User: What is the target, and where does the binder sit?

Advisor: It is an alpha/beta hydrolase fold protein from Pseudomonadota, possibly just one domain of it. The site is an exposed strand and the helices and loops around it.

User: Here are the starting sequences.

Target: MRLRNRPAWLKQFCSDSTLWSPWTDISETGDSYVTLRDAEPFFTYQDVLGPSALAYADETDHRHPYVSPVYGDFAKGFPPTLIQGGTKEIFLSNFVRLHQALDQAGQTVKLDLYEGMPHVFMAALPESPESRVAVSKAGDWVSEHLLDD

Minibinder, 92 residues: GRRVRFIEIDVDLPDDPDNDDLLRAVEEQRRAALEAIARFPPDEIANVEVRFLHGGRVVILEGMFAPPAASLSEREANDVIVIDIDMTRERR

Co-folded model of the target and the binder:
């Protein structure tokens, strides 16, 4: 497998506990790539995500855990993680699959989904009640786990 | 090959950030993202990633879970533009 800058990449994984609409499988694997294709307002895989994934890594490496973290071995440990996202995102399966992988590995994880909300709605719709609640929960999570190394 | 850009927006949060600080940070990164995107043709931007930092540590990550460090090859897909937003002094 060929990664373009492997060591610095791994360091970033170990430093964060809150993920907003994470794209955790770039290989177009997961049911929401199909089931939410027409509901997703911002992205198609063909026009946006596929080209971005190829810019990030060679297609033969798209299922490597350094590229698509949903395939990681989380039994070795992972920071307490809050996953936040909307239900109208092509990425929904990415959130759900990462949550299950962390939970089944015995790691502290919370999945916090917002009905009807799009990709990174905290930035796209900052004045919405959903965004204000989501940001408040992210702040609480950061405060609670900020010193967990 | 084709030339693409990864845009990374780093927001340095104040010490002991509260929810108002986070809401302001979201506003700042949104403004910076729109300005950065406007600088380049749309087909030259591969991804925009936002990192919220406290004491140099990433505490909130927007967008791609696998961070752009793996995309920092020095060639065509790896023109990384980093935008730093320093909020460490805005509270006091």
């Amino acid at each position: 497998m060929r990664l373009r800058n492997r060591p610095a990449w791994l360091k970033q994984f170990c430093s964060d506990s809150t993920l907003w609409s994470p794209w955790t499988d770039i290989s177009e694997t997961g049911d929401s790539y199909v089931t939410l294709r027409d509901a997703e307002p911002f992205f198609t895989y063909q026009d946006v995500l596929g080209p971005s994934a190829l810019a990030y890594a060679d297609e033969t490496d798209h299922r490597h855990p350094y590229v698509s973290p949903v395939y990681g071995d989380f039994a070795k440990g992972f920071p307490p993680t809050l996953i936040q996202g909307g239900t109208k995102e092509i990425f929904l399966s990415n959130f759900v699959r990462l949550h299950q992988a962390l939970d089944q590995a015995g790691q502290t994880v919370k999945l916090d989904l917002y009905e009807g909300m799009p990709h990174v709605f905290m930035a796209a719709l900052p004045e919405s009640p959903e965004s204000r609640v989501a940001v408040s929960k992210a702040g609480d999570w950061v405060s609670e786990h900020l010193l967990d190394d | 090959g084709r030339r693409v850009r990864f845009i990374e927006i780093d927001v340095d949060l104040p010490d002991d950030p509260d929810n108002d600080d986070l809401l302001r940070a979201v506003e700042e990164q949104r403004r910076a993202a729109l300005e950065a995107i406007a600088r380049f043709p749309p087909d030259e931007i591969a991804n925009v990633e936002v990192r919220f930092l406290h004491g140099g540590r990433v505490v909130i990550l927007e967008g791609m879970f696998a961070p752009p460090a793996a995309s920092l090859s020095e060639r065509e897909a790896n023109d990384v533009i980093v935008i730093d937003i320093d909020m460490t002094r805005e509270r006091r």

How do they fit together?

Advisor: The binder's third strand pairs with the target's strand at Thr18 and Trp20, while its first helix lies against the target's Ala123, Val135 and Ser136. All structures and effects here come from computation, not experiment.

User: The first candidate changes binder asparagine 19 to histidine and arginine 30 to tyrosine. What happens?

Advisor: In the first helix, Asn19 hydrogen-bonds to the target's Ser136, and Arg30 to the backbone of its Ala123. The pair is expected to hurt. Both new rings pack without those bonds, the binder shifts, and its Arg57 loses a salt bridge to the target's Asp149. The lost polar contacts probably matter, though neither mutation is isolated.

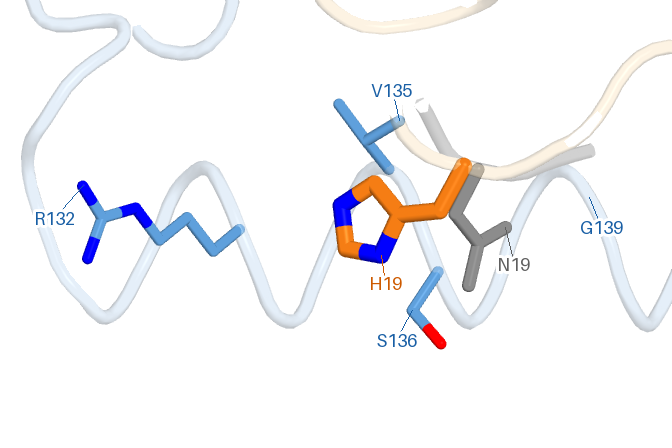
Asparagine 19 to histidine near target Val135 and Ser136, with the old side chain gray, the new one orange and target residues blue. In every panel, a dashed line is a polar contact in that particular model; the text goes by what most predictions agree on, which may be fewer bonds.

User: What about leucine 23 to methionine?

Advisor: Leu23, in the same helix, rests on the target's Val135. Predicted affinity rises, making this the current lead. Methionine keeps that contact, and its flexible chain may fit the hydrophobic patch better. Elsewhere, binder Arg3 gains contacts around the target's Pro51, while binder His54 leaves the target's Leu146.

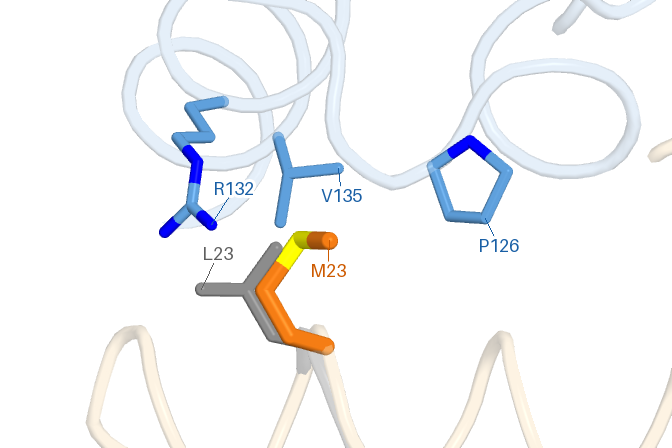
Leucine 23 to methionine, with target Pro126, Arg132 and Val135.

User: And asparagine 78 to histidine?

Advisor: This loop residue grazes the target's Ala55. Predicted affinity is about the same, so the lead stays. Histidine hydrogen-bonds to the Ala55 backbone, but such a peripheral bond may be worth little.

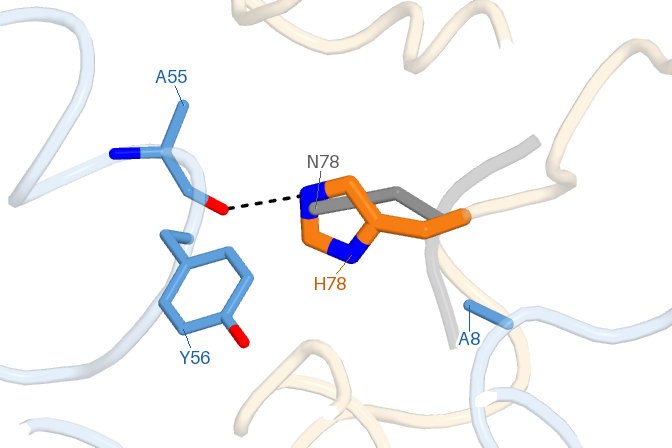
Asparagine 78 to histidine, with target Ala55 and Tyr56.

User: Glutamate 49 to arginine?

Advisor: Glu49, on the second strand, only brushes the target's Gln12. The candidate is predicted to bind more tightly and becomes the current lead. Arg49 packs against the target's Trp9, plausibly because a long cationic side chain suits an aromatic ring. The binder repositions, its Arg3 loses the recent contacts, and its Asn47 hydrogen-bonds to the target's Ser52.

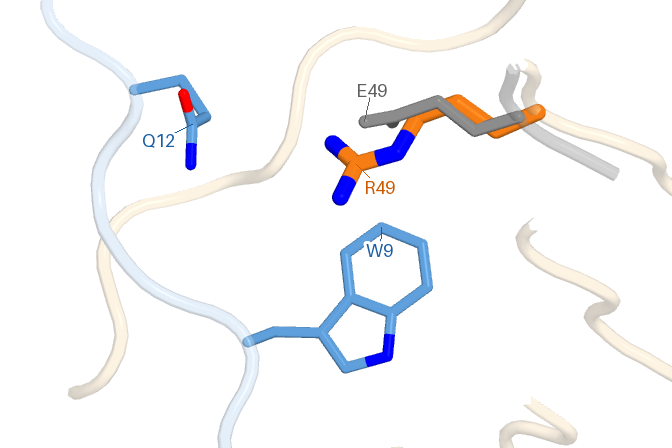
Glutamate 49 to arginine, with target Trp9 and Gln12.

User: Valine 58 to lysine, together with alanine 66 to asparagine?

Advisor: Both lie on the third strand. Val58 packs against the target's Asp16, while Ala66 touches its Trp9 and makes a backbone hydrogen bond to its Tyr56. Predicted affinity falls sharply, and the complex cannot be placed reliably. Larger polar side chains may disrupt the strand's fit, but either mutation could be responsible.

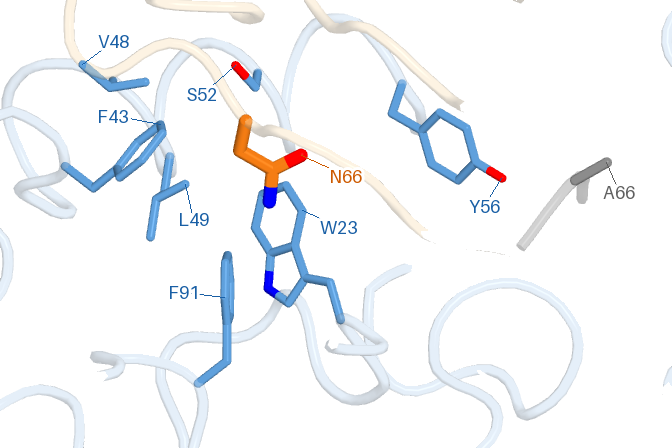
Alanine 66 to asparagine, overlaid on the earlier pose, with target Trp23, Leu49 and Tyr56.

User: How about glycine 63 to methionine with arginine 75 to proline?

Advisor: Gly63, on the third strand, now only skims the target's Trp20, Pro22 and Trp23, and Arg75 sits in a loop without lasting contact. Together they are expected to help, and both enter the current lead. Met63 packs on the target's Trp9 and makes a backbone hydrogen bond to its His119. The pose adjusts, moving binder Met64 onto the target's Val120 and binder Phe65 onto its Trp23. Added hydrophobic packing is a plausible reason, though Pro75, still out of contact, might contribute by stiffening its loop.

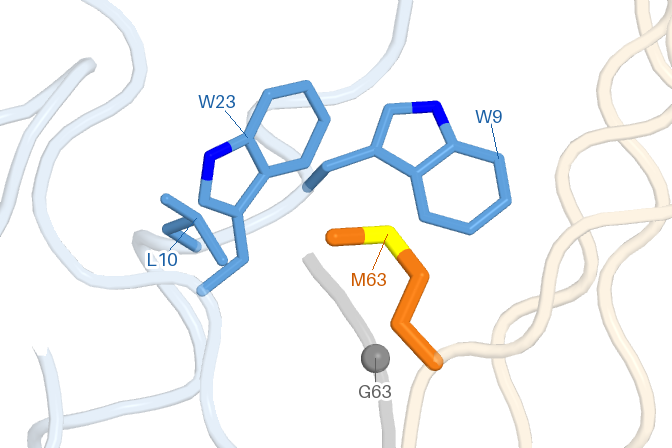
Glycine 63 to methionine, with target Trp9, Leu10 and Trp23.

User: What does asparagine 78 to histidine do on this lead?

Advisor: Asn78 now has no stable target contact. This time predicted affinity is lower. Histidine finds no partner either, and binder Val4 leaves the target's Pro51, Ser52 and Ala55 as other contacts form there. The effect seems indirect and dependent on the surrounding design.

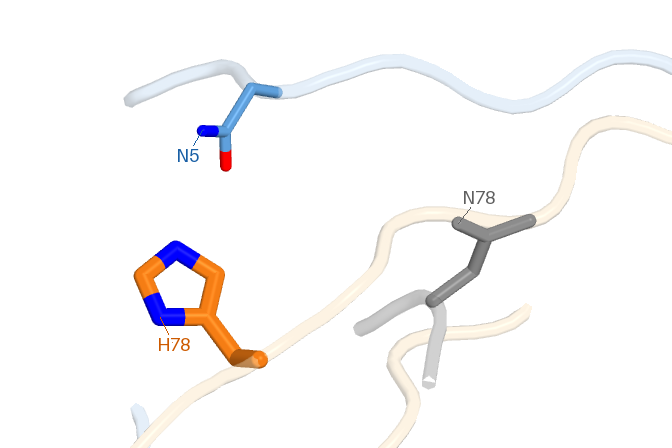
Asparagine 78 to histidine near target Asn5, with the old binder overlaid on the new pose.

User: Serine 73 to tyrosine?

Advisor: Ser73 is another loop residue with no lasting contact. The candidate is predicted to bind much more weakly. Tyrosine barely reaches the target's Arg4 and Asn5, and the binder shifts, losing packing through its Val4 and Ile45. The bulky ring may disturb the loop.

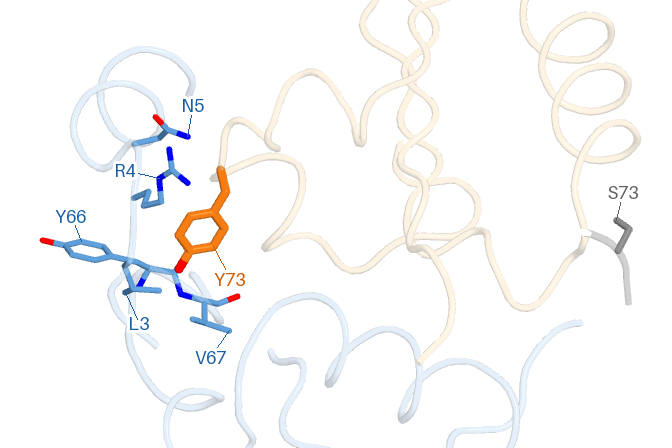
Serine 73 to tyrosine near target Arg4 and Asn5, with the old binder overlaid on the new pose.

User: Glycine 55 to arginine?

Advisor: Gly55 lies in a loop clear of the target. Predicted affinity hardly moves, and the lead is kept. Arginine also stays clear, probably facing solvent, although binder Arg57 stops packing on the target's Leu146.

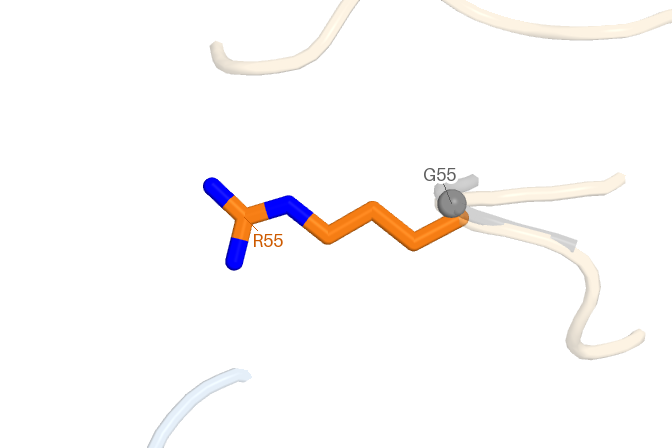
Glycine 55 to arginine, with no target residue close enough to draw.

User: Asparagine 47 to isoleucine?

Advisor: Asn47, on the second strand, hydrogen-bonds to the target's Ser52. This mutation is expected to hurt badly. Isoleucine still touches the serine but cannot bond to its hydroxyl, suggesting that this spot needs a polar partner.

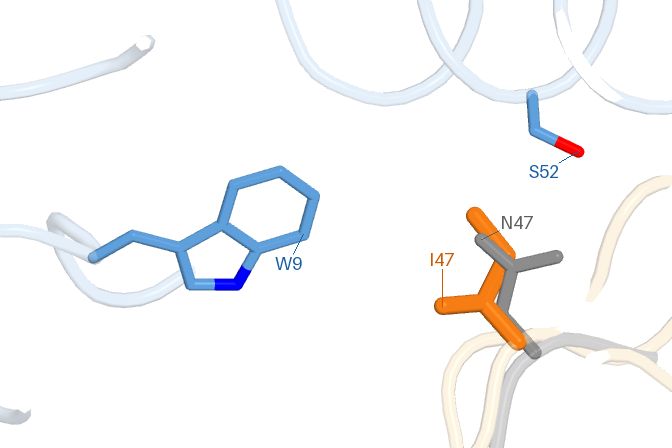
Asparagine 47 to isoleucine, with target Trp9 and Ser52.

User: What if glycine 55 to arginine and serine 73 to tyrosine are combined?

Advisor: Neither original loop residue holds the target. Predicted affinity is far lower. The replacements make no lasting contacts, the binder shifts, and its Val4 again loses its packing. Given the single mutations, tyrosine is the likelier cause.

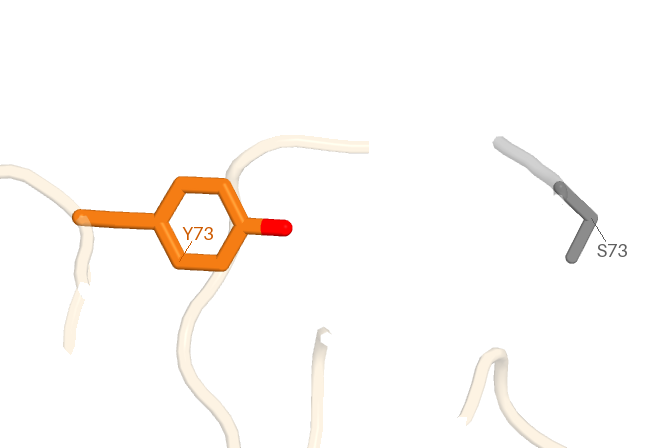
Serine 73 to tyrosine, with the old binder overlaid on the new pose and no target residue close enough to draw.

User: Valine 58 to histidine?

Advisor: Val58 rests against the target's Asp16. Predicted affinity falls steeply. Histidine gains a hydrogen bond to the target's Ser15, but the binder moves and its Val4 and Ile45 lose packing. As the lysine candidate also hints, a compact, strand-favoring residue seems to fit best here.

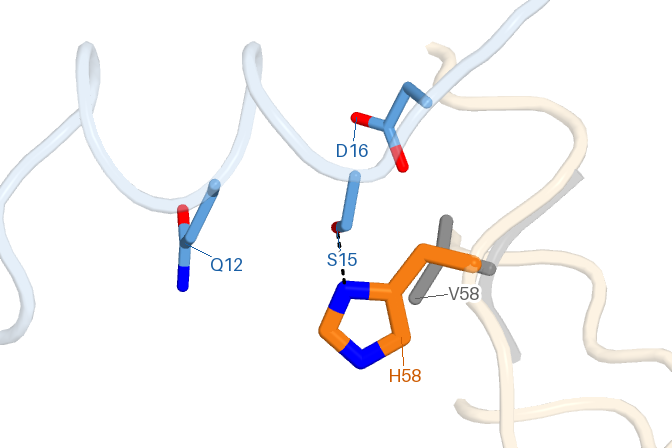
Valine 58 to histidine, with target Gln12, Ser15 and Asp16.

User: Glutamate 8 to leucine plus valine 26 to threonine?

Advisor: Glu8, on the first strand, grazes the target's Pro7, while Val26, in the first helix, packs on its Trp20 and Ala123. The pair is expected to hurt considerably. Leu8 makes no lasting contact, Thr26 only skims the patch, and binder Val4 loses its packing. A hydroxyl may suit this hydrophobic spot poorly, though the two effects cannot be separated.

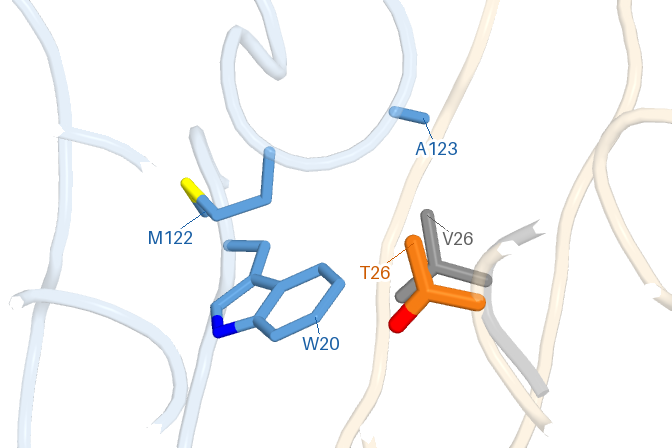
Valine 26 to threonine, with target Trp20, Met122 and Ala123.

User: Leucine 22 to phenylalanine and arginine 51 to methionine?

Advisor: Leu22, in the first helix, contacts the target's Val135, and Arg51, on the second strand, hydrogen-bonds to its Gln12. The candidate is predicted to bind far more weakly. Phe22 packs on the target's Gly139 and Val142 instead, Met51 loses contact, and the pose shifts. The larger ring, the missing bond or both could be responsible.

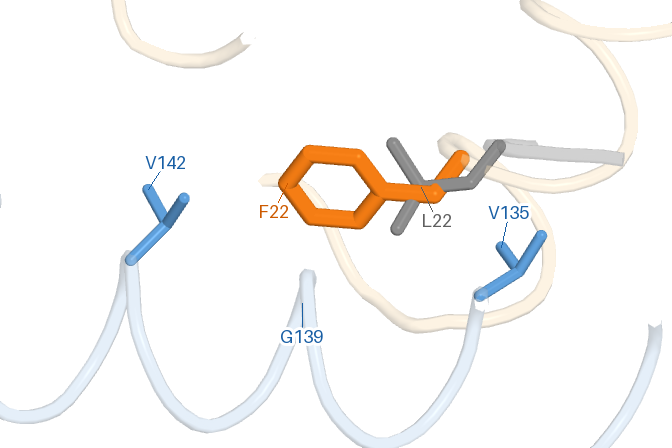
Leucine 22 to phenylalanine, with target Val135, Gly139 and Val142.

User: Leucine 61 to glutamate?

Advisor: Leu61, on the third strand, packs against the target's Asp16 and Leu19 and pairs through its backbone with Thr18 and Trp20. Predicted affinity is essentially unchanged, so the lead stands. Glutamate packs on the target's Gln12 and preserves the pairing, which probably matters more here than the side chain.

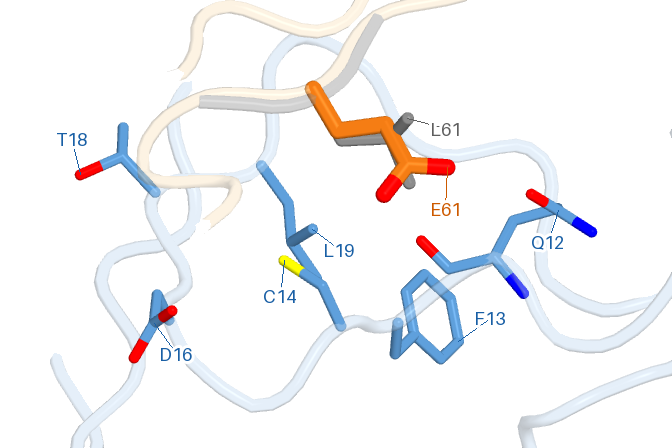
Leucine 61 to glutamate, with target Gln12, Asp16, Thr18 and Leu19.

User: Arginine 49 to isoleucine?

Advisor: Arg49 lies against the target's Trp9 and Gln12. Predicted affinity is much lower. Isoleucine scarcely reaches either, and binder Asn47 loses its bond to the target's Ser52. Since glutamate also fares worse than arginine, reach and positive charge may both count.

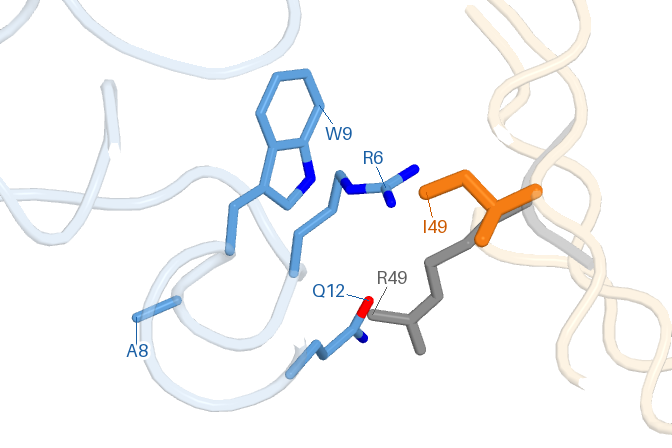
Arginine 49 to isoleucine, with target Arg6, Trp9 and Gln12.

User: Which design comes out best overall?

Advisor: The one carrying leucine 23 to methionine, glutamate 49 to arginine, glycine 63 to methionine and arginine 75 to proline. It is predicted to bind far more tightly than the start, with a confidently modelled interface.

Its sequence is: GRRVRFIEIDVDLPDDPDNDDLMRAVEEQRRAALEAIARFPPDEIANVRVRFLHGGRVVILEMMFAPPAASLSEPEANDVIVIDIDMTRERR

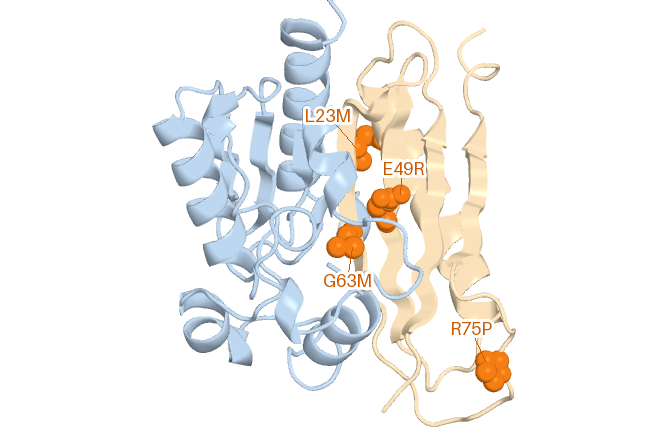
The final complex, with the target pale blue, the binder pale orange and the changed side chains as orange spheres.

User: So what does this target want from a binder?

Advisor: The predictions favor backbone pairing from binder positions 59 and 61 to the target's Thr18 and Trp20, surrounded by hydrophobic packing. In the best design, binder Leu22 and Met23 cover the target's Val135, Val26 meets its Trp20, Met63 meets its Trp9, and Phe65 sits among its Trp23, Phe43 and Phe91.

They also favor arginine at binder position 49 against the target's Trp9, a hydrogen-bonding side chain at 47 for its Ser52, and compact valine at 58. The hydrogen bonds from binder Asn19, Arg30 and Arg51 look worth keeping, though the evidence comes from paired mutations.

Binder positions 55 and 61 each tolerate a charged replacement without gain. The predictions argue against isoleucine at 47 or 49, larger polar residues at 58, tyrosine at 73 and histidine at 78. Many weaker candidates also pull binder Val4 off the target's Pro51 and Ser52, so a new contact should be weighed against the packing lost elsewhere.